Engineer: This site on a YCII-related domain-containing protein mixes exposed charges with hydrophobic patches on helices and strands. How does a nanobody cover the greasy parts without burying charges that have no partner?

The target is: MREYIYILKLIPRLHEEKNWTEKDEGLVRDHFVRLKEYCDEGKVITAGKTDREDDKGFGIVVFKEENDEKAEEFMKEDPAVKHGIMTAEVFSYKTALRSEK

The starting nanobody is: QVQLVESGGGLVQPGGSLRLSCAASGFDLSKAITTWVRQAPGKGPEWIADIYKNGAIIRDDSTKGRFTISRDNAKNTLYLQMTSLKPEDTALYYCTAINLKKLNWFFAEFYRGPGTQVTVSS

A model of the two together, with the target as the first chain:
Amino acid sequence: MREYIYILKLIPRLHEEKNWTEKDEGLVRDHFVRLKEYCDEGKVITAGKTDREDDKGFGIVVFKEENDEKAEEFMKEDPAVKHGIMTAEVFSYKTALRSEK
Amino acid sequence: QVQLVESGGGLVQPGGSLRLSCAASGFDLSKAITTWVRQAPGKGPEWIADIYKNGAIIRDDSTKGRFTISRDNAKNTLYLQMTSLKPEDTALYYCTAINLKKLNWFFAEFYRGPGTQVTVSS
Repeated sequence: MREYIYILKLIPRLHEEKNWTEKDEGLVRDHFVRLKEYCDEGKVITAGKTDREDDKGFGIVVFKEENDEKAEEFMKEDPAVKHGIMTAEVFSYKTALRSEK
Repeated sequence: QVQLVESGGGLVQPGGSLRLSCAASGFDLSKAITTWVRQAPGKGPEWIADIYKNGAIIRDDSTKGRFTISRDNAKNTLYLQMTSLKPEDTALYYCTAINLKKLNWFFAEFYRGPGTQVTVSS
């Protein structure tokens, strides 16, 4: 198992809450639930986002996968990516340091 | 303490009907996307239907016309009315509730009940 990171950005339409539809909310719900389940299982190591809501904002998902092809599939299966409310790019990743406390 | 507690499951013959309830305490269902999900043995979870904060309903096509989701905000309870039940409907049925923090889209209040078993068999 190798480590990977995918970087997420919310599409500009959704940078303002007033523009969200029920479909958008459902996709974000699916995205969250999927990541939480994989994090509970240990496949997702960490996930989070920058504390900003503009075009410089992004989220990260650090995860384990067998190879580059499977890692890209894992990213593309994120419901928010699959249905086009977030854009994403995946990279091979190596954790260099991790705090114990 | 937040709890979601499902009830109304059981053994029913093919063609029968059941009404499932999901009673919430410690959390206001009207502030959430509320959902019925089922999971059959050896299968992954299958989303059935959602009710959104504004009352809008989105449901899965495979059970369309046989299953009806509803929510009573005054009783803080989500319902699933099931009719024309088939053996393939045999599953653990549970409810979920999620209050998304929208622009903080990695953060949510998410709750899942333990479920109620529905078994459709002769």

Analyst: It starts by pairing D50 with target R29 and laying W105 and F106, in CDR3, against the strands. Numbering is sequential along each chain, with no antibody scheme. All structures and binding changes here are computed predictions, not observations.

Engineer: Suppose the binder takes T to Q at position 35 and W to Q at position 105. What happens to binding?

Analyst: Predicted binding drops sharply, so the starting design remains our baseline. In CDR1, T35 hydrogen-bonds to target R29, while W105 touches target L8, L10, K49, G59 and M86. The candidate has no reliable docked structure. Losing the large aromatic ring is a plausible cause, but either mutation could be responsible.

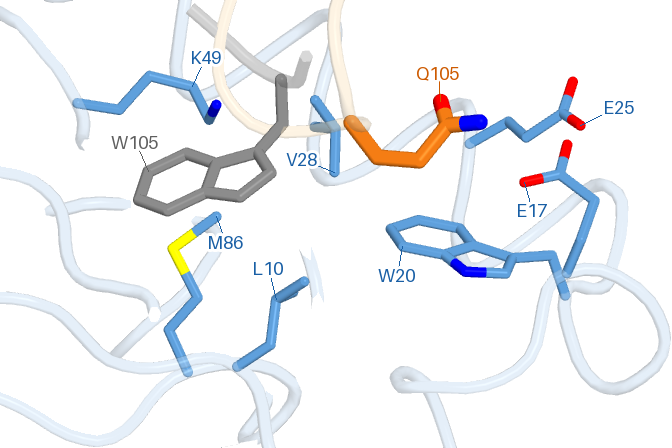
W to Q at binder position 105, with the old side chain gray, the new one orange, and target residues including L10, K49 and M86 blue. Throughout, dashed lines are the polar contacts of just the one model drawn; some don't hold up in repeat predictions, and the text doesn't count them.

Engineer: Classify the effect of L to F at position 100 with F to Y at position 110.

Analyst: Predicted binding increases, and both CDR3 mutations enter the baseline. Position 100 still meets target E25, V28 and R29, and position 110 still meets target F32 and V33. Binder W105 gains target V28 but loses L8 and G59. The larger side chains may fit the helix more closely, though neither earns the credit alone.

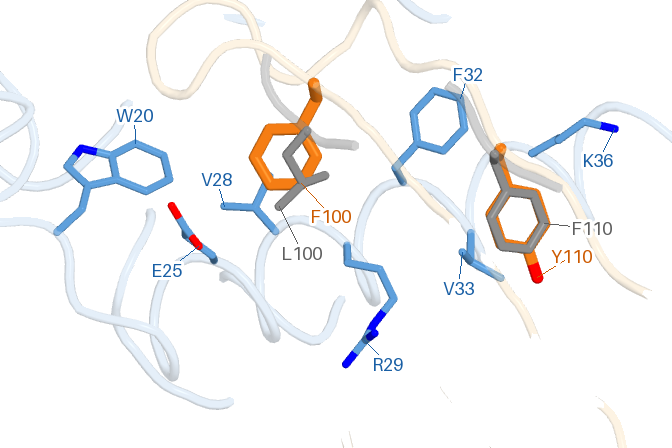
L to F at position 100 and F to Y at position 110, near target V28, R29, F32 and V33.

Engineer: Would skipping Y to F at position 52 mean missing a better binder?

Analyst: Yes, it is predicted to bind better and becomes the baseline. This CDR2 ring stays against target E22 and E25 but gives up a hydrogen bond to the E22 backbone. Perhaps that bond does not repay the cost of stripping water from the hydroxyl.

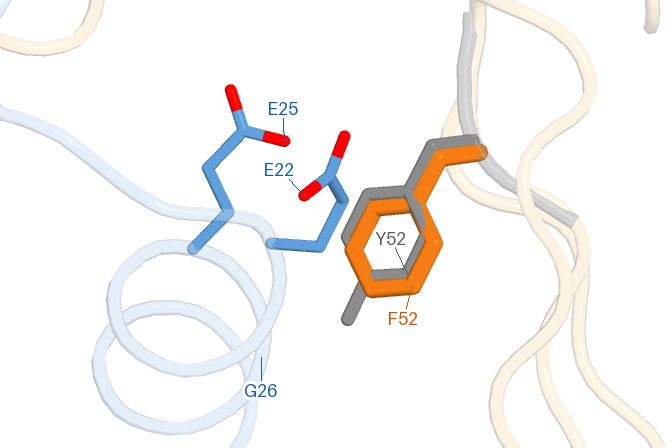
Y to F at position 52, beside target E22, E25 and G26.

Engineer: What's the verdict on F to M at position 106?

Analyst: Favourable: modelled binding improves, and the mutation carries forward. Methionine keeps the target strand residues A47, G48 and K49 while letting go of H31 and L35. Neighbouring binder F107 now reaches target K49. A flexible chain may settle against the strand more easily than a rigid ring.

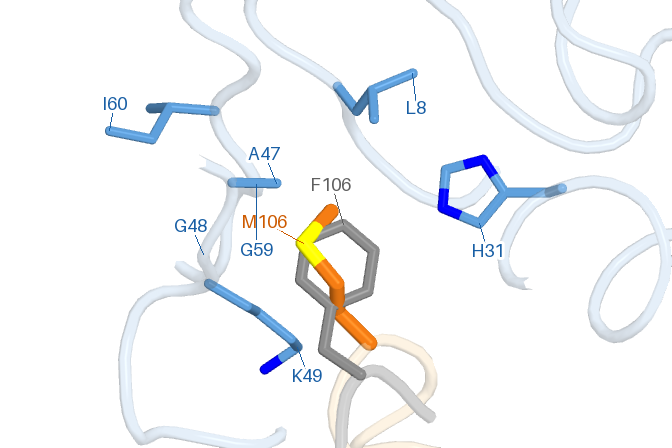
F to M at position 106, with target H31, A47, G48 and K49.

Engineer: Is binding worse or better with A to E at position 108?

Analyst: Far worse in the prediction, so alanine stays. It rests against target F32, whereas glutamate finds no stable partner. Elsewhere in CDR3, M106 loses target A47 and G48, although N104 gains hydrogen bonds to target K49 and D51. A longer, charged group probably suits this aromatic patch poorly and displaces the loop.

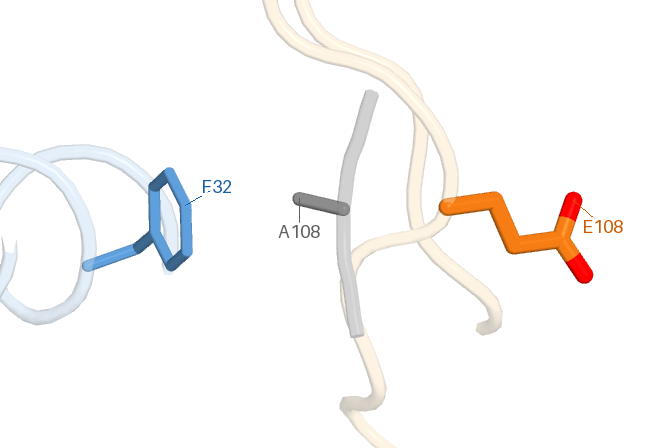
A to E at position 108, next to target F32.

Engineer: Relative to the baseline, is the candidate with L to I at position 103 tighter or looser?

Analyst: Looser, as modelled. Leucine in this part of CDR3 spans target H15, E17 and E53, but isoleucine retains only E53. Both are hydrophobic and equal in size, so branching closer to the backbone seems to spoil the reach. Leucine stays.

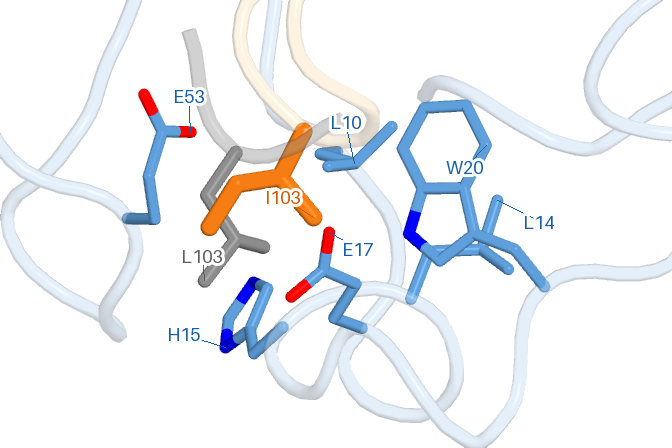
L to I at position 103, among target H15, E17 and E53.

Engineer: What happens to binding with A to S at position 56?

Analyst: Predicted binding stays about level, and the baseline keeps alanine. Serine preserves this CDR2 contact with target E22 and adds a hydrogen bond to it. The new bond may merely replace ones that both groups make with water.

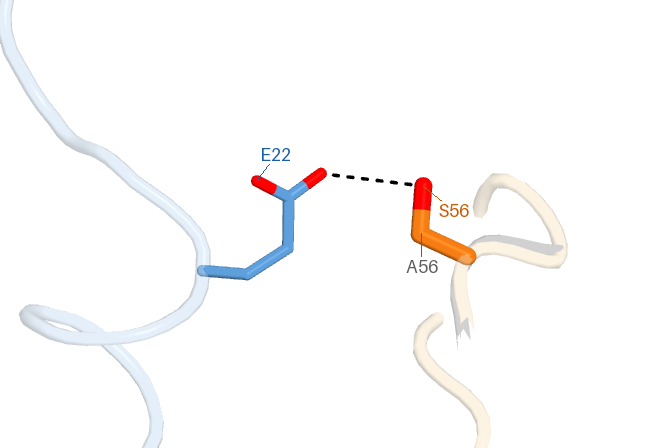
A to S at position 56, beside target E22.

Engineer: How would you classify I to L at position 98 with M to F at position 106?

Analyst: Computed binding decreases, so neither is kept. In CDR3, L98 touches target R29 and F32 as isoleucine does. The restored F106 adds target L8, H31 and L35, while binder F107 loses target K49. That agrees with the earlier preference for methionine, though position 98 may contribute. Touching more residues need not mean fitting better.

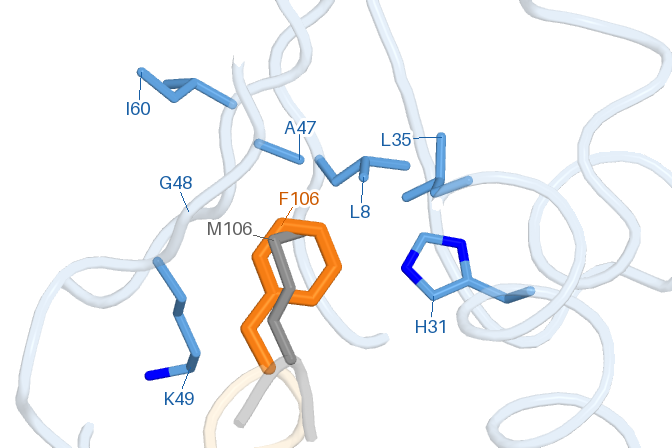
M to F at position 106, with target L8, H31, L35 and K49.

Engineer: Would leaving out I to F at position 98 with N to D at position 104 cost us a better binder?

Analyst: No, expected binding is about the same, and the baseline stands. F98 adds target V28 to R29 and F32. Further along CDR3, N104 hydrogen-bonds to target K49, but aspartate only grazes it despite the opposite charge. A gain and a loss might cancel, or both mutations might matter little.

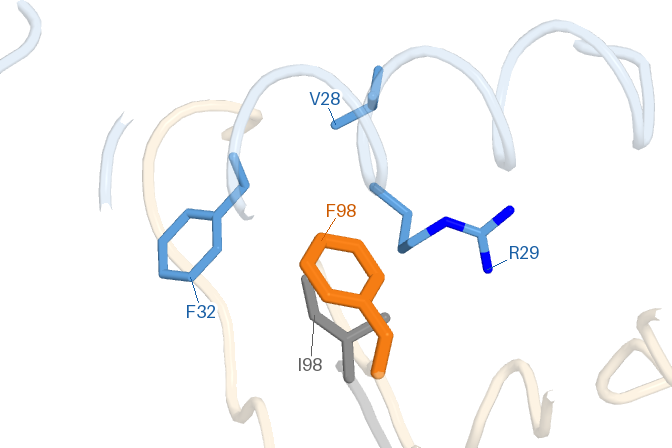
I to F at position 98, near target V28, R29 and F32.

Engineer: What's the verdict on L to G at position 103?

Analyst: Unfavourable, with weaker predicted binding. Glycine loses target H15 and E17 and scarcely reaches E53. Binder F100 and K102 also lose target E25, suggesting that leucine helps hold the surrounding loop in place.

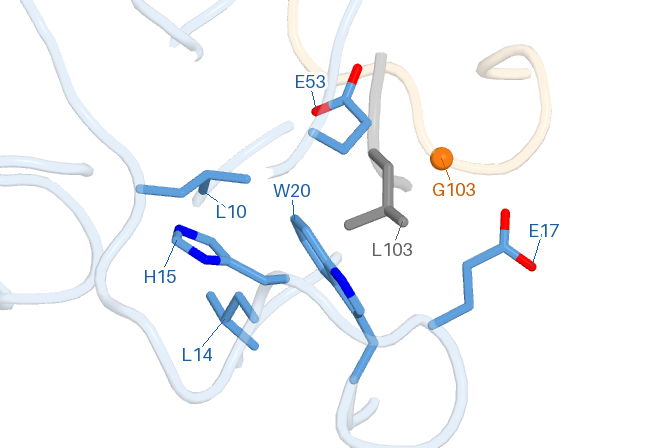
L to G at position 103, with target H15, E17 and E53.

Engineer: Is binding worse or better with K to A at position 102?

Analyst: Worse, by prediction. This CDR3 lysine lies along target E17, W20 and E25, while alanine reaches only E17. Binder F100 loses target E25 too. A methyl group probably covers too little of this surface, and lysine stays.

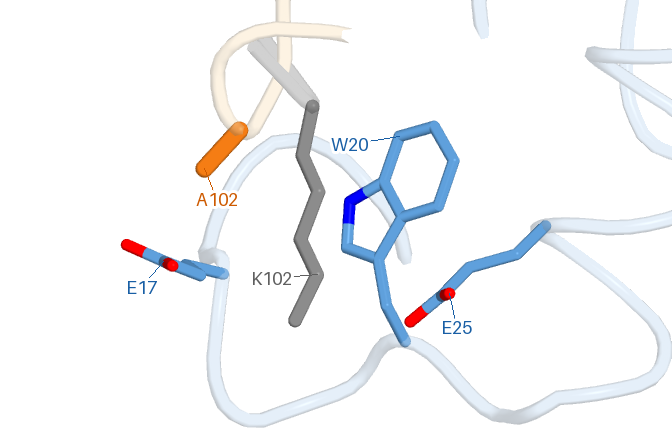
K to A at position 102, beside target E17, W20 and E25.

Engineer: Does T to L at position 35 with N to S at position 54 give a tighter or looser binder?

Analyst: Much looser in the model. In CDR2, serine keeps asparagine's hydrogen bond to target E22. Leucine touches target R29 but cannot supply threonine's hydrogen bond. Depriving that arginine of a polar partner is the likelier problem, although the mutations are not separated.

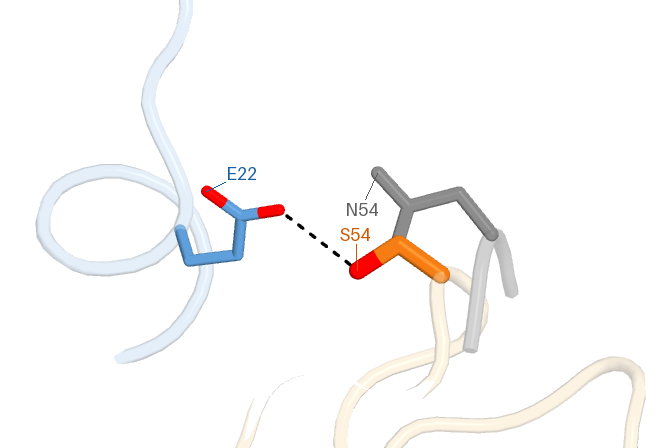
N to S at position 54, next to target E22.

Engineer: Suppose the mutation is L to Q at position 103. What happens?

Analyst: Predicted binding decreases. Glutamine keeps target E53 and gains a backbone hydrogen bond with target K49, but loses H15 and E17. Isoleucine and glycine lose those same partners, which points to leucine's shape and nonpolar surface as the useful features.

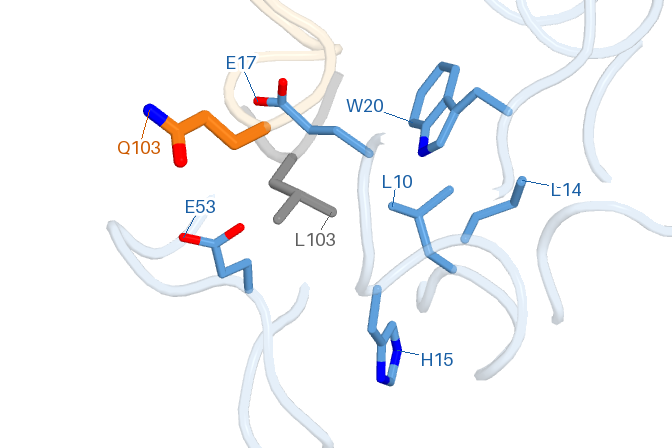
L to Q at position 103, among target H15, E17 and E53.

Engineer: Classify F to V at position 52 together with I to V at position 58.

Analyst: Computed binding is greatly decreased. Both CDR2 side chains shrink: V52 keeps target E22 but loses E25, and V58 hardly reaches E22. The binder's CDR3 contacts shift as well. This helix seems to need more bulk against it, but I can't assign the loss to either mutation.

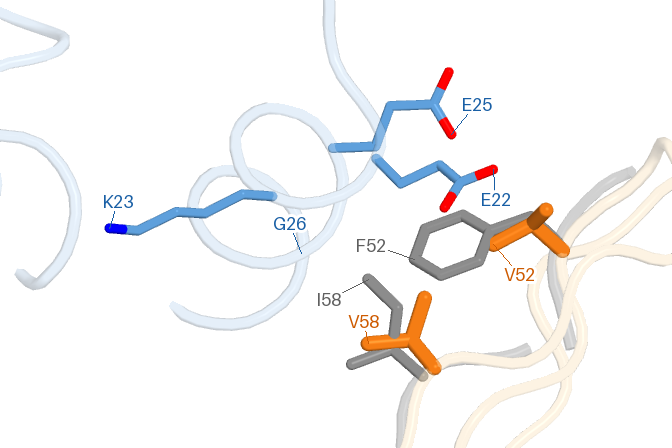
F to V at position 52 and I to V at position 58, near target E22, K23, E25 and G26.

Engineer: Would passing over K to L at position 102 mean missing a better binder?

Analyst: No, it is predicted to bind about equally, so lysine remains. Leucine covers the same target E17, W20 and E25, and binder N104 gains a hydrogen bond to target D51. The positive charge appears dispensable, even between glutamates.

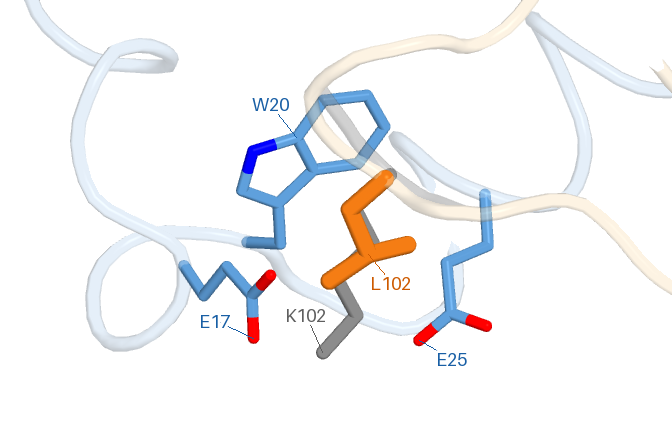
K to L at position 102, with target E17, W20 and E25.

Engineer: And the verdict on K to V at position 102?

Analyst: Neutral: modelled binding is essentially unchanged, as is the baseline. Valine also holds target E17, W20 and E25. Set beside alanine, it suggests that this position needs enough hydrocarbon to span the patch, with some freedom of shape.

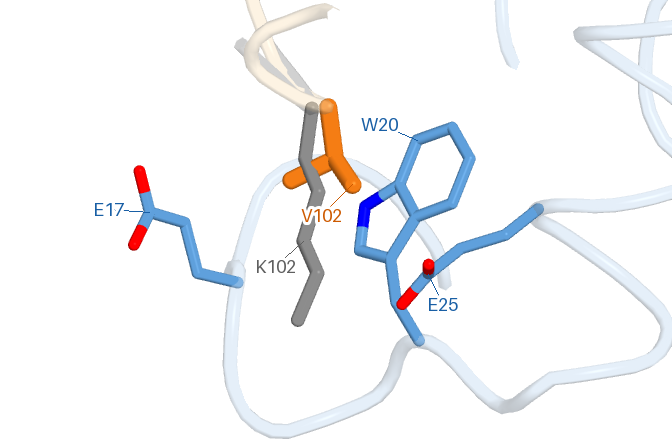
K to V at position 102, near target E17, W20 and E25.

Engineer: Is binding worse or better with F to K at position 100?

Analyst: Far worse, as predicted. In the current baseline, the ring lies against target W20, E25, V28 and R29, and lysine keeps only V28. It probably lacks the breadth to cover this surface, and its charge may be unwelcome near the arginine.

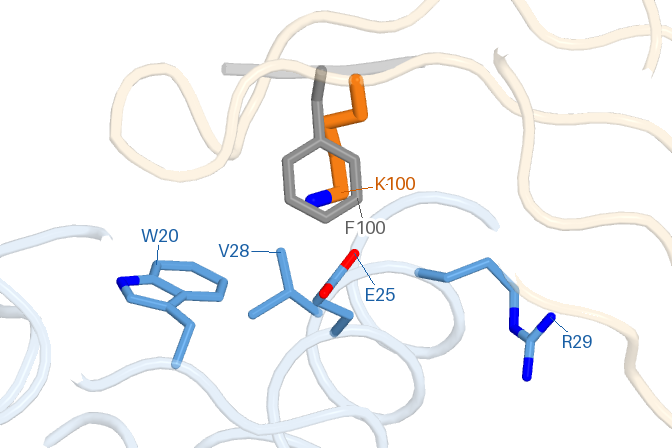
F to K at position 100, among target W20, E25, V28 and R29.

Engineer: Against the baseline, is the candidate with D to F at position 50 tighter or looser?

Analyst: It is expected to be much looser. The CDR2 salt bridge to target R29 gives way to a ring touching target G26 and R29. Binder T96 gains a hydrogen bond to that arginine, but a neutral partner apparently cannot replace the negative charge. The added bulk may also hurt.

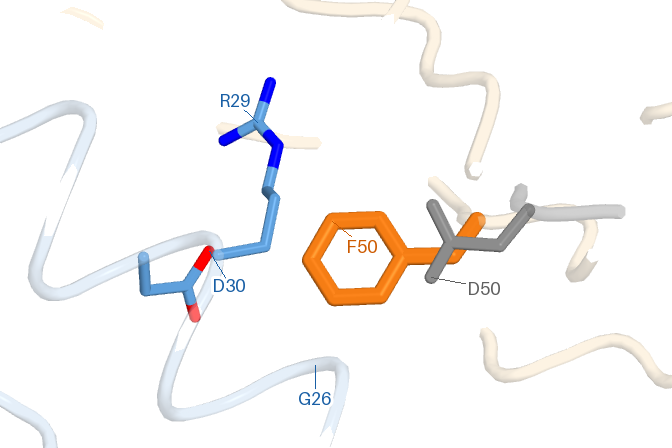
D to F at position 50, beside target G26, R29 and D30.

Engineer: Which design comes out best overall?

Analyst: The one with Y to F at position 52, L to F at position 100, F to M at position 106 and F to Y at position 110. It is predicted to bind far better than the start, with a confidently modelled interface.

Its sequence is: QVQLVESGGGLVQPGGSLRLSCAASGFDLSKAITTWVRQAPGKGPEWIADIFKNGAIIRDDSTKGRFTISRDNAKNTLYLQMTSLKPEDTALYYCTAINFKKLNWMFAEYYRGPGTQVTVSS

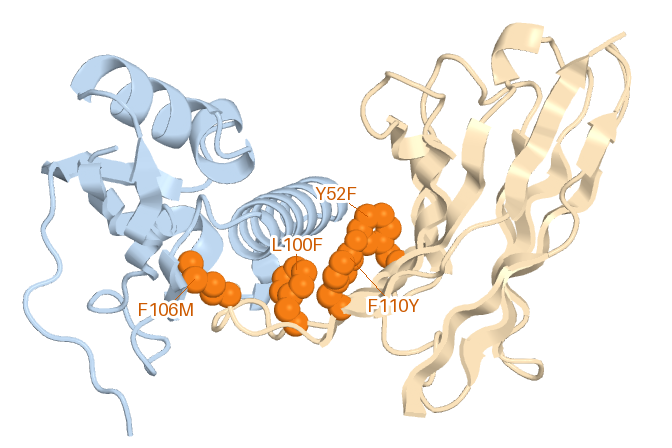
The final complex, with the target pale blue, the binder pale orange and the side chains that differ from the start as orange spheres.

Engineer: So what does this target want from a binder?

Analyst: The predictions favour polar partners for target R29: the charge of binder D50 and probably the hydroxyl of T35. Around them, they favour shaped hydrophobic surfaces on the binder, with F52 and F100 against the helix, L103 reaching target H15 and E17, and flexible M106 on the strand. Position 108 does better with small alanine beside target F32, while position 102 accepts lysine, leucine or valine. Binder W105, I58 and Y110 look worth keeping, though their evidence comes only from paired mutations.

The predictions discourage lysine at binder position 100, glutamate at 108, phenylalanine at 50, and trimming 102 to alanine or 103 to glycine. An extra hydrogen bond to target E22 brings no predicted advantage, so fit seems to matter more there than added polarity.